User: The target is a MarR-family DNA-binding transcriptional regulator from Balneolaceae: MSTATATATDQNIWQELRDNICETEVWLRTTLKDFLEEYGITQQQFNILRILRDANNEPMSTKEIKAKMIDKNSDASRLVDRLVDKELVRKRQSPEDGRLIQVFINYEGIKLLAKIDDKLHELDDQFELLSEDEAEQLNALLEKVRV
The starting antibody Fv is: VH: EVQLVESGGGLIQPGGSLRLSCVVSGFSISDKGMSWIRQAPGKGLEWVSVISFFGNTYYADSVKGRFTISRDSSQNTLYLQMNSLRAEDTAVYYCARGYFYLSAWGQGTLVTVSS VL: DIQMTQSPSPLSASVGDRVTITCQASQDIFQFLNWYQQKPGKAPKLLIHDSSTLAAGVPSRFSGSGSGTDFTFTISSLQPEDIATYYCQQSDVYPYTFGGGTKVEIK

The two are predicted to dock like this:
């Protein structure tokens, strides 16, 4: 009764699960990248803007920004410089230590995040093919395997 | 080489309209914020308007509601639509590359508003 | 609007002199201040941005300093080609207002 699709590779159910999670992650990452292209920023730049906004407009060093990034291999200083070039963030010298450079989100960055947030729910449309019960179960199952 | 060339200035009566153009080369107009600065004869520099990298527009109070900044990326051109012109709008109008600081300037176009 | 006050205006100096122009903001603008040079009949040219960062191709005799409300622009040794009007501009809060200018003349 089975179709001749996923079993052609002789993978067991646990390998199929791993492959499906990986394919779903690639799909989601690509979907977010394509969505953000319309707004002229990369996912890493978007993440930095959100980190800076979540700091409640407090300035942050590039070291502090890097510590909050998911991708620890990123060059936070270069990413910040690209955001400065796009007029979304500014740098200043720390008043406490003039050798330290502080980064903060400016008005243009806050406006861009607001536009993105207004439409960010469109990324959820594919997940809304699931019922709320199915989404809750999937979240619980995904958390279970990461223990 | 970066170049900015303004055009569209001239003599106009009060209440009239004029559209200034600034054709840029050496960079894409959509890659930077772009500004208009004016200078009345014998006077200092006055900030007029900016269009940001992402297309947000800001205006000096003296021109808000009368002037509109815009850009056309396909023609690499910045515009300033000036409506309801007044004598105090008489100035040389410069376009400039930048938002927070103005890294390159055109040579300006003269707008004279007089009866 | 943030008021920008330049002094002196005008300024007379001899070739070779150290020239200092000050700019005062009506409120804290951090380091967000730029300096421009305008020669007679020409468009302005950016010399310094963000208080002390020299623009590309600008001679090292030009310098800037300051933060908060008080800013200084210095020409270490005045040259004949430096005769111009100098403007400061704040870039913290729009409108990004200019100072009234300082005309530098030869004695």
């Amino acid at each position: 009764m089975s179709t001749a699709t996923a079993t052609a590779t002789d993978q067991n159910i646990w390998q199929e699960l791993r492959d499906n999670i990986c394919e779903t992650e690639v799909w989601l990452r690509t979907t977010l990248k394509d969505f953000l292209e319309e707004y002229g920023i990369t996912q890493q730049q978007f993440n930095i803007l959100r980190i800076l906004r979540d700091a409640n407009n407090e300035p942050m060093s590039t070291k502090e920004i890097k510590a909050k990034m998911i991708d620890k291999n990123s060059d936070a200083s270069r990413l910040v410089d690209r955001l400065v070039d796009k007029e979304l963030v500014r740098k200043r010298q720390s008043p406490e230590d003039g050798r330290l450079i502080q980064v903060f989100i400016n008005y243009e960055g806050i406006k861009l995040l607001a536009k993105i947030d207004d439409k960010l729910h469109e990324l959820d449309d594919q997940f809304e093919l699931l019922s709320e019960d199915e989404a809750e179960q999937l979240n619980a199952l995904l958390e279970k395997v990461r223990v | 080489e970066v170049q900015l060339v303004e055009s569209g200035g001239g003599l106009i009566q009060p209440g009239g309209s004029l559209r200034l153009s600034c054709v840029v080369s050496g960079f894409s107009i959509s890659d930077k914020g772009m500004s208009w600065i004016r200078q009345a004869p014998g006077k200092g520099l006055e900030w007029v308007s900016v269009i940001s990298f992402f297309g947000n527009t800001y205006y000096a109070d003296s021109v808000k509601g009368r002037f509109t900044i815009s850009r056309d990326s396909s023609q690499n051109t910045l515009y300033l639509q000036m409506n309801s012109l007044r004598a105090e709008d008489t100035a040389v109008y410069y376009c400039a590359r930048g938002y927070f600081y103005l890294s390159a300037w055109g040579q300006g176009t003269l707008v004279t508003v007089s009866s | 609007d943030i008021q920008m006050t330049q002094s002196p205006s005008p300024l007379s100096a001899s070739v070779g002199d150290r020239v200092t122009i000050t700019c005062q903001a009506s409120q804290d603008i951090f380091q967000f201040l730029n300096w421009y040079q305008q020669k007679p009949g020409k468009a302005p040219k950016l010399l310094i941005h963000d208080s002390s960062t020299l623009a590309a191709g600008v001679p090292s005799r030009f310098s800037g300093s300051g933060s908060g409300t008080d800013f200084t622009f210095t020409i270490s040794s005045l040259q004949p080609e430096d005769i111009a009007t100098y403007y400061c501009q704040q870039s913290d809060v729009y409108p990004y207002t200019f100072g009234g200018g300082t005309k530098v003349e030869i004695k």
Where do they meet?

Expert: On a patch of helix, strand and loop with acidic Glu87 and Glu108, basic Arg90 and Arg92, and hydrophobic Leu88, Phe104 and Leu112. The heavy chain (HC) mainly covers the glutamates and leucines, the light chain (LC) the arginines and Phe104. Antibody residues carry HC or LC and are numbered sequentially along each chain; unprefixed residues are the target's. All structures and effects of changes here are inferred from computer predictions, not measured.

User: Would HC Y58F + Y99H + F100Y + LC F32I help or hurt the interaction?

Expert: Hurt badly, by prediction. In the baseline, our best design so far, HC Tyr58 and HC Tyr99 hydrogen-bond to Glu108, while HC Phe100 and LC Phe32 lie against Arg90. This candidate has no reliable placement. Losing the tyrosine hydroxyls may matter, but no change is isolated.

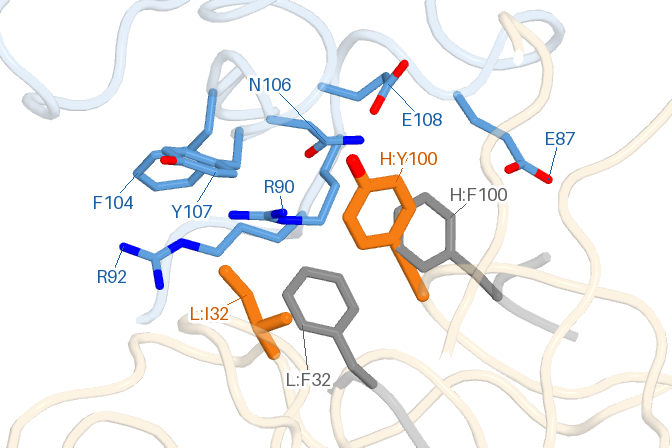
HC F100Y and LC F32I near Glu87, Arg90 and Phe104, with old side chains gray, new ones orange and target residues blue. The close-ups each come from a single predicted structure, whose polar contacts are dashed; the text goes by what most predictions agree on, which may be fewer bonds.

User: Is binding worse or better with HC F53S + Y99V + LC F32Q?

Expert: Predicted worse, with no dependable structure. The candidate removes aromatic rings that rest on Lys86 and Glu87, on Glu87 and Glu108, and on Arg90 and Phe104, respectively. The smaller replacements probably cover less surface.

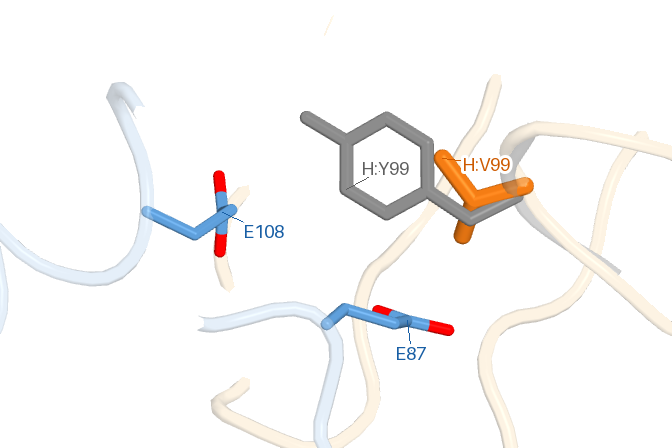
HC Y99V laid onto the baseline pose, beside Glu87 and Glu108.

User: Your verdict on HC K32N + Y99S + LC F32W?

Expert: A large predicted hindrance. HC Lys32 only grazes Asp85 and Glu87, but its charge complements them. HC Ser99 offers little to replace tyrosine's packing, and LC Trp32 may crowd Arg90 and Phe104. With the placement uncertain, these remain guesses.

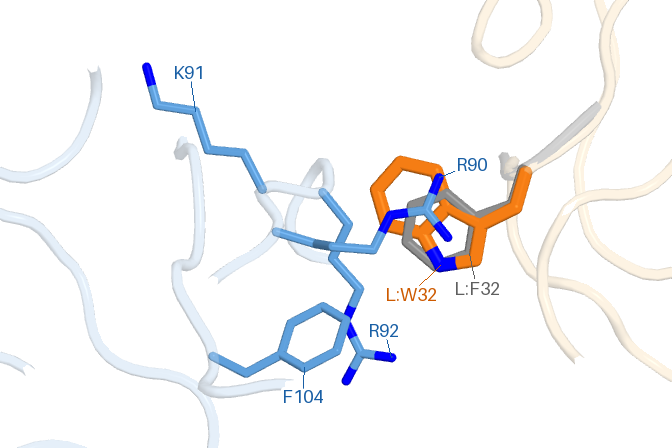
LC F32W laid onto the baseline pose, near Arg90 and Phe104.

User: Would HC F100T help or hurt?

Expert: Hurt severely, the prediction says. HC Phe100 packs against Arg90, and this change alone leaves the complex without a convincing arrangement. An aromatic face suits arginine's flat, charged group, which a short threonine probably cannot cover.

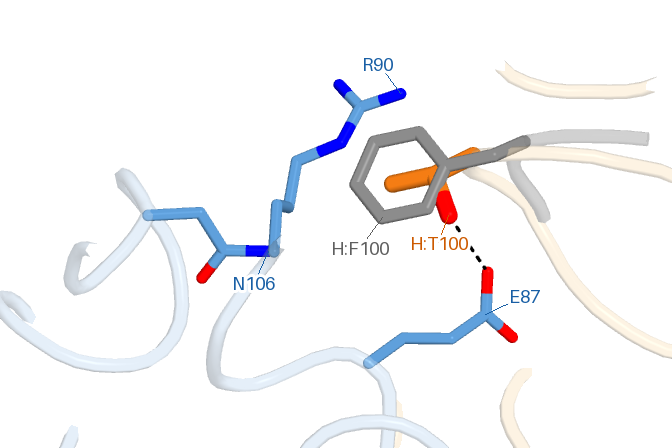
HC F100T with Glu87, Arg90 and Asn106.

User: Worse or better with HC N56Y + Y58F + LC F30Y?

Expert: Far worse as modelled, and the binder cannot be placed with confidence. HC Asn56 hydrogen-bonds to Glu108 and Lys115, HC Tyr58 to Glu108, and LC Phe30 rests on Arg92. Adding bulk and removing a hydroxyl beside Glu108 could disrupt that polar network.

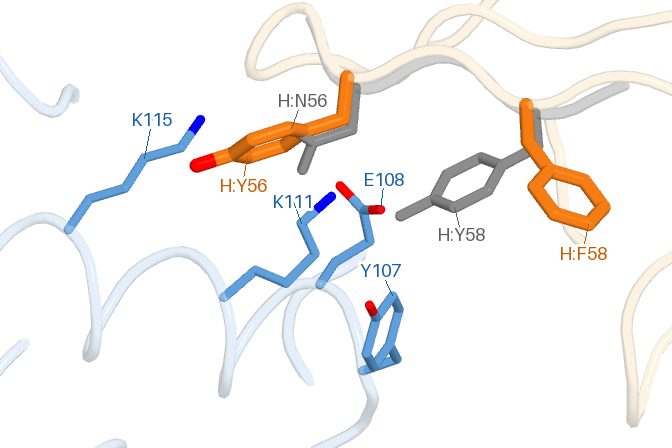
HC Y58F and N56Y laid onto the baseline pose, near Tyr107, Glu108, Lys111 and Lys115.

User: How do you judge HC L102H + LC Y94L + Y96F?

Expert: A predicted help, so this candidate becomes the baseline. None of these third-loop positions touches the target consistently, before or after, so contacts don't explain the gain. An effect on loop shape or chain pairing is possible.

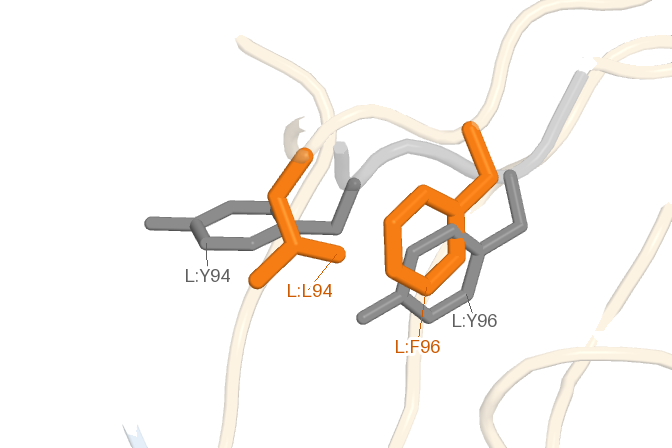
LC Y94L and Y96F, with no target residue close enough to draw.

User: Does HC N56S help or hurt?

Expert: It is expected to hurt. HC Asn56 now hydrogen-bonds to Glu108 and packs against it and Lys111, whereas serine only brushes them and Lys115. Neighbours shift too: HC Phe53 gains Gly40 but loses Glu87, to which HC Tyr99 gains a backbone bond. In these surroundings, serine seems too short.

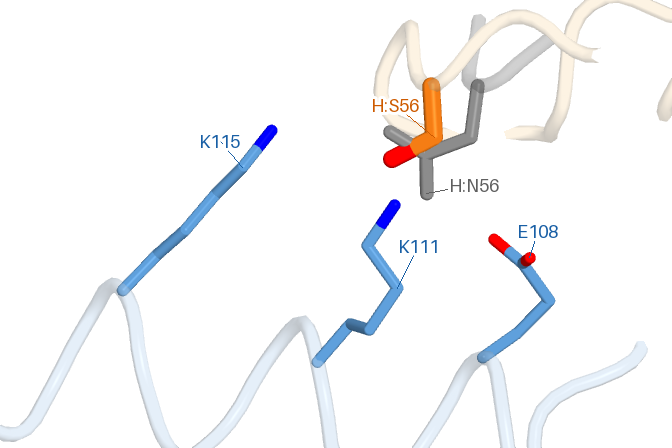
HC N56S with Glu108, Lys111 and Lys115.

User: Is binding worse or better with HC S52R + Y58D + LC F30Y?

Expert: Much worse in the prediction, with no trustworthy pose. HC Ser52 and HC Tyr58 both hydrogen-bond to Glu108. Arginine may be too large for serine's space despite its complementary charge, and aspartate could repel the glutamate. The LC change beside Arg92 can't be judged separately.

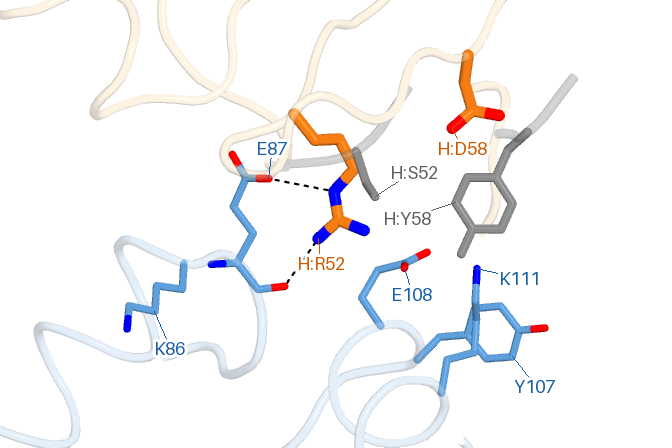
HC S52R and Y58D near Glu87, Tyr107, Glu108 and Lys111.

User: Is HC F54I a help, a hindrance or neither?

Expert: A help by prediction, and the new baseline. In this second heavy-chain loop, phenylalanine lies on Lys86, Leu88 and Leu112, while isoleucine settles against Lys111 and Leu112. HC Phe53 trades Glu87 for Gly40 and Leu88, HC Lys32 bonds to Asp85's backbone, and HC Asn56 stops packing on Lys111. The smaller, branched hydrophobe apparently lets the neighbouring ring fit better.

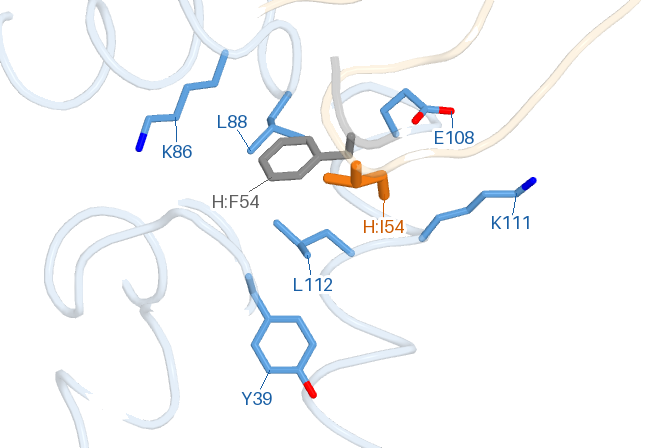
HC F54I with Lys86, Leu88, Lys111 and Leu112.

User: Would HC Y58I + G98F + LC S91N help or hurt?

Expert: Hurt greatly, as computed, leaving the placement unresolved. Isoleucine cannot make HC Tyr58's hydrogen bonds to Glu108 and Lys111. HC Gly98, at the edge of Glu87, may lack room for a ring, and changing LC Ser91 could disturb its hydrogen bonding to Arg90.

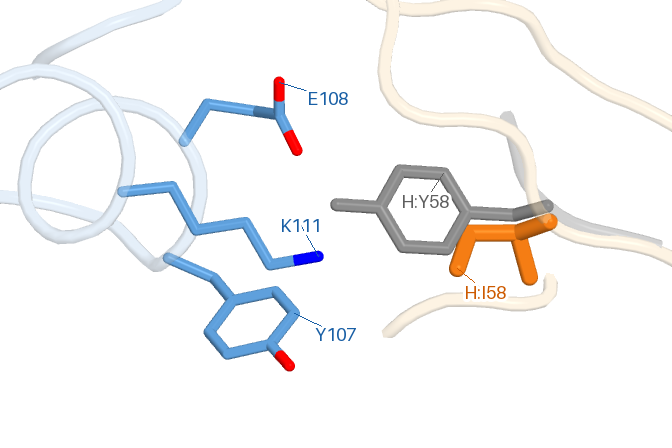
HC Y58I laid onto the baseline pose, near Tyr107, Glu108 and Lys111.

User: Worse or better with LC F30D?

Expert: Neither; predicted binding is about unchanged, so the baseline stays. Ring packing on Arg92 gives way to a salt bridge, and HC Lys32 gains another with Glu87. Arg92 seems to accept an aromatic or an acidic partner.

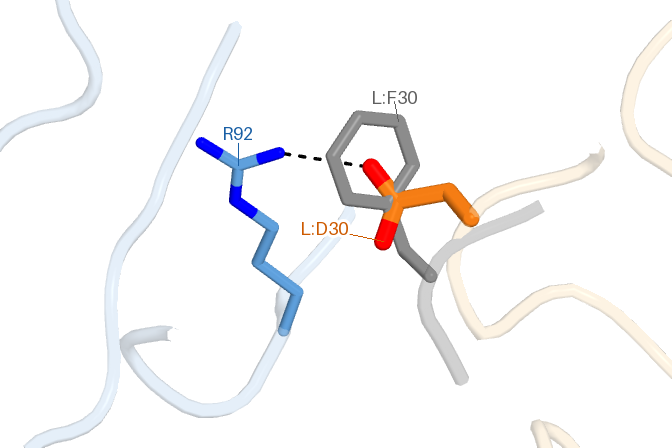
LC F30D beside Arg92.

User: What is your verdict on LC Q31S?

Expert: No real predicted difference, and it isn't kept. LC Gln31 packs against Gln93 and hydrogen-bonds to its backbone, while serine just skims Arg92 and Gln93. Those glutamine contacts appear to contribute little.

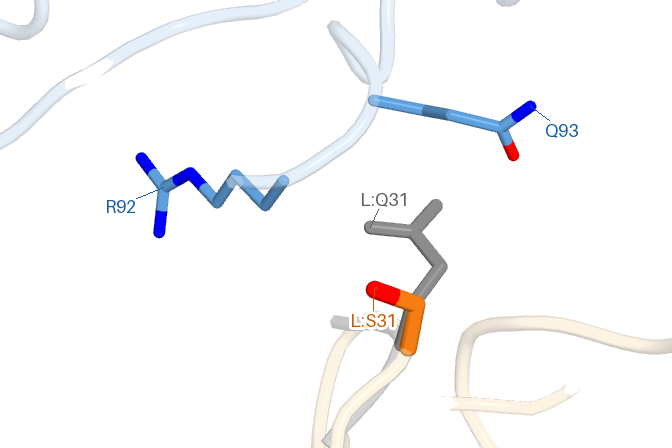
LC Q31S with Arg92 and Gln93.

User: Would HC N56S + Y99M + LC F30D + S51A help or hurt?

Expert: Help, according to the prediction, and all four enter the baseline. HC Ser56 hydrogen-bonds to Glu108 and Lys111, where asparagine bonded only to Glu108. HC Met99 keeps tyrosine's backbone bond to Glu87 and its packing on Glu108, though not on Glu87, where HC Lys32 now packs. LC Asp30 forms the Arg92 salt bridge, and LC position 51 stays out of steady contact. HC Ile54 adds packing on Glu108 and a backbone bond to Lys115.

No single change earns the credit. HC N56S was unfavorable alone on an earlier baseline, so its value probably depends on its neighbours.

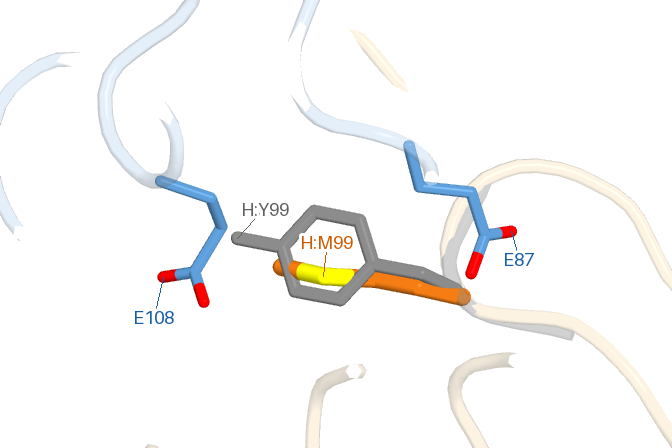
HC Y99M with Glu87 and Glu108.

User: Is binding worse or better with HC S52R + F100L + LC D92S?

Expert: Predicted far worse, and the binder sits differently. HC position 52 leaves Glu108, its arginine forming salt bridges with Glu58, Glu64 and Glu96. HC position 100 abandons Glu87, Arg90 and Asn106 for Asn57 and Pro59. LC Ser92 makes a backbone bond to Arg92, where aspartate only grazed Arg90. The new contacts apparently don't repay losing the original fit.

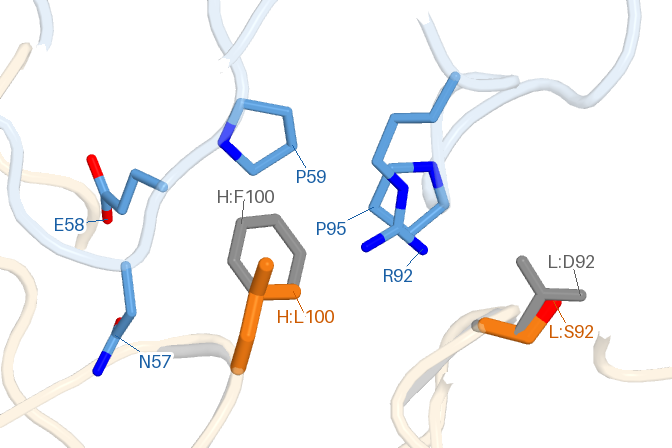
HC F100L and LC D92S near Asn57, Pro59 and Arg92, with the old binder laid onto the new pose.

User: How would you rate HC S52K + I54M + LC Q31R?

Expert: A major hindrance in the model, with no credible placement. A long, basic residue again replaces HC Ser52 at Glu108. Methionine may disturb HC Ile54's fit against Lys111 and Leu112, and LC Arg31 would put positive charge near Arg92. Any of these could contribute.

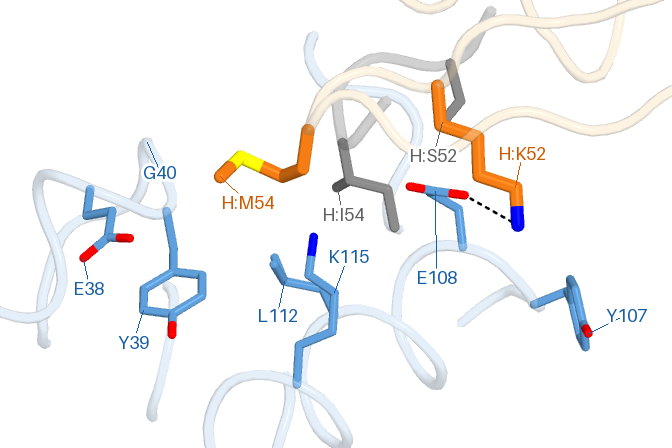
HC I54M and S52K near Glu108, Leu112 and Lys115.

User: Does LC D92E help or hurt?

Expert: Neither, really, by prediction, so the baseline stands. Aspartate hardly reaches Arg90, and the longer glutamate only brushes Arg90 and Tyr107, forming no salt bridge.

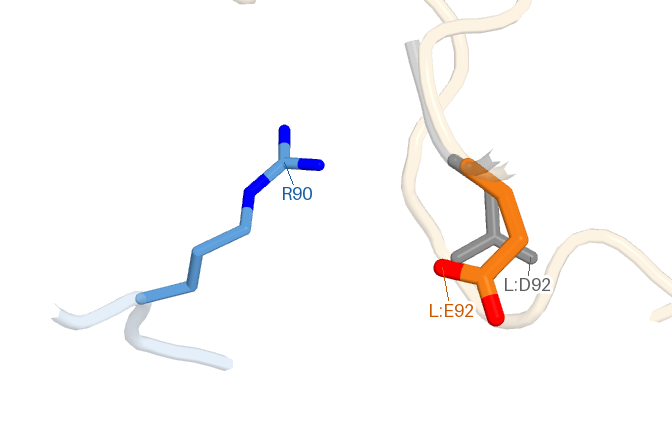
LC D92E beside Arg90.

User: Which design comes out best overall?

Expert: The one carrying HC F54I + N56S + Y99M + L102H + LC F30D + S51A + Y94L + Y96F. It is predicted to bind far better than the start, with a confidently modelled interface.
Its sequence is: VH: EVQLVESGGGLIQPGGSLRLSCVVSGFSISDKGMSWIRQAPGKGLEWVSVISFIGSTYYADSVKGRFTISRDSSQNTLYLQMNSLRAEDTAVYYCARGMFYHSAWGQGTLVTVSS VL: DIQMTQSPSPLSASVGDRVTITCQASQDIDQFLNWYQQKPGKAPKLLIHDASTLAAGVPSRFSGSGSGTDFTFTISSLQPEDIATYYCQQSDVLPFTFGGGTKVEIK

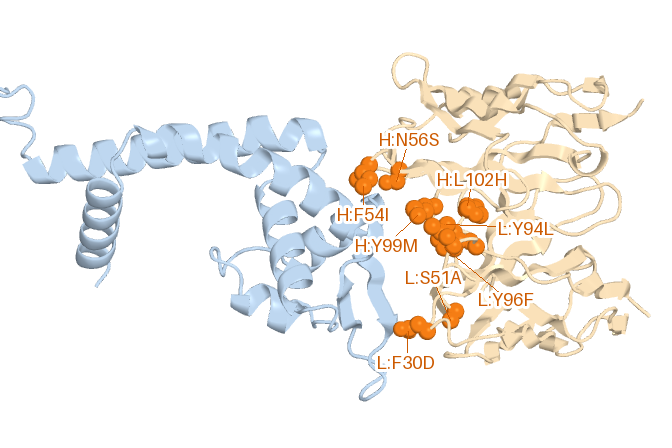
The whole final complex, with the target pale blue, the binder pale orange and side chains that differ from the start as orange spheres.

User: What does this target want from a binder?

Expert: The predictions favor hydroxyl groups around Glu108, from HC Ser52, HC Tyr58 and, in the final context, HC Ser56, with the latter two also reaching Lys111. Glu87 takes backbone hydrogen bonds from HC Gly33, HC Met99 and HC Phe100. They favor a compact hydrophobe, HC Ile54, against Leu112, beside HC Phe53's ring on Leu88.

At Arg90 they favor the aromatic faces of HC Phe100 and LC Phe32, supported by LC Asp50's salt bridge and LC Ser91's hydrogen bonds. The edge is more tolerant: LC position 30 accepts phenylalanine or aspartate, LC 31 glutamine or serine, and LC 92 either acid.

The clearest thing to avoid is trading HC Phe100's ring for a small side chain like threonine. Long, basic residues at HC 52 and replacements of HC Tyr58 or LC Phe32 also look unfavorable, though those appear only alongside other changes.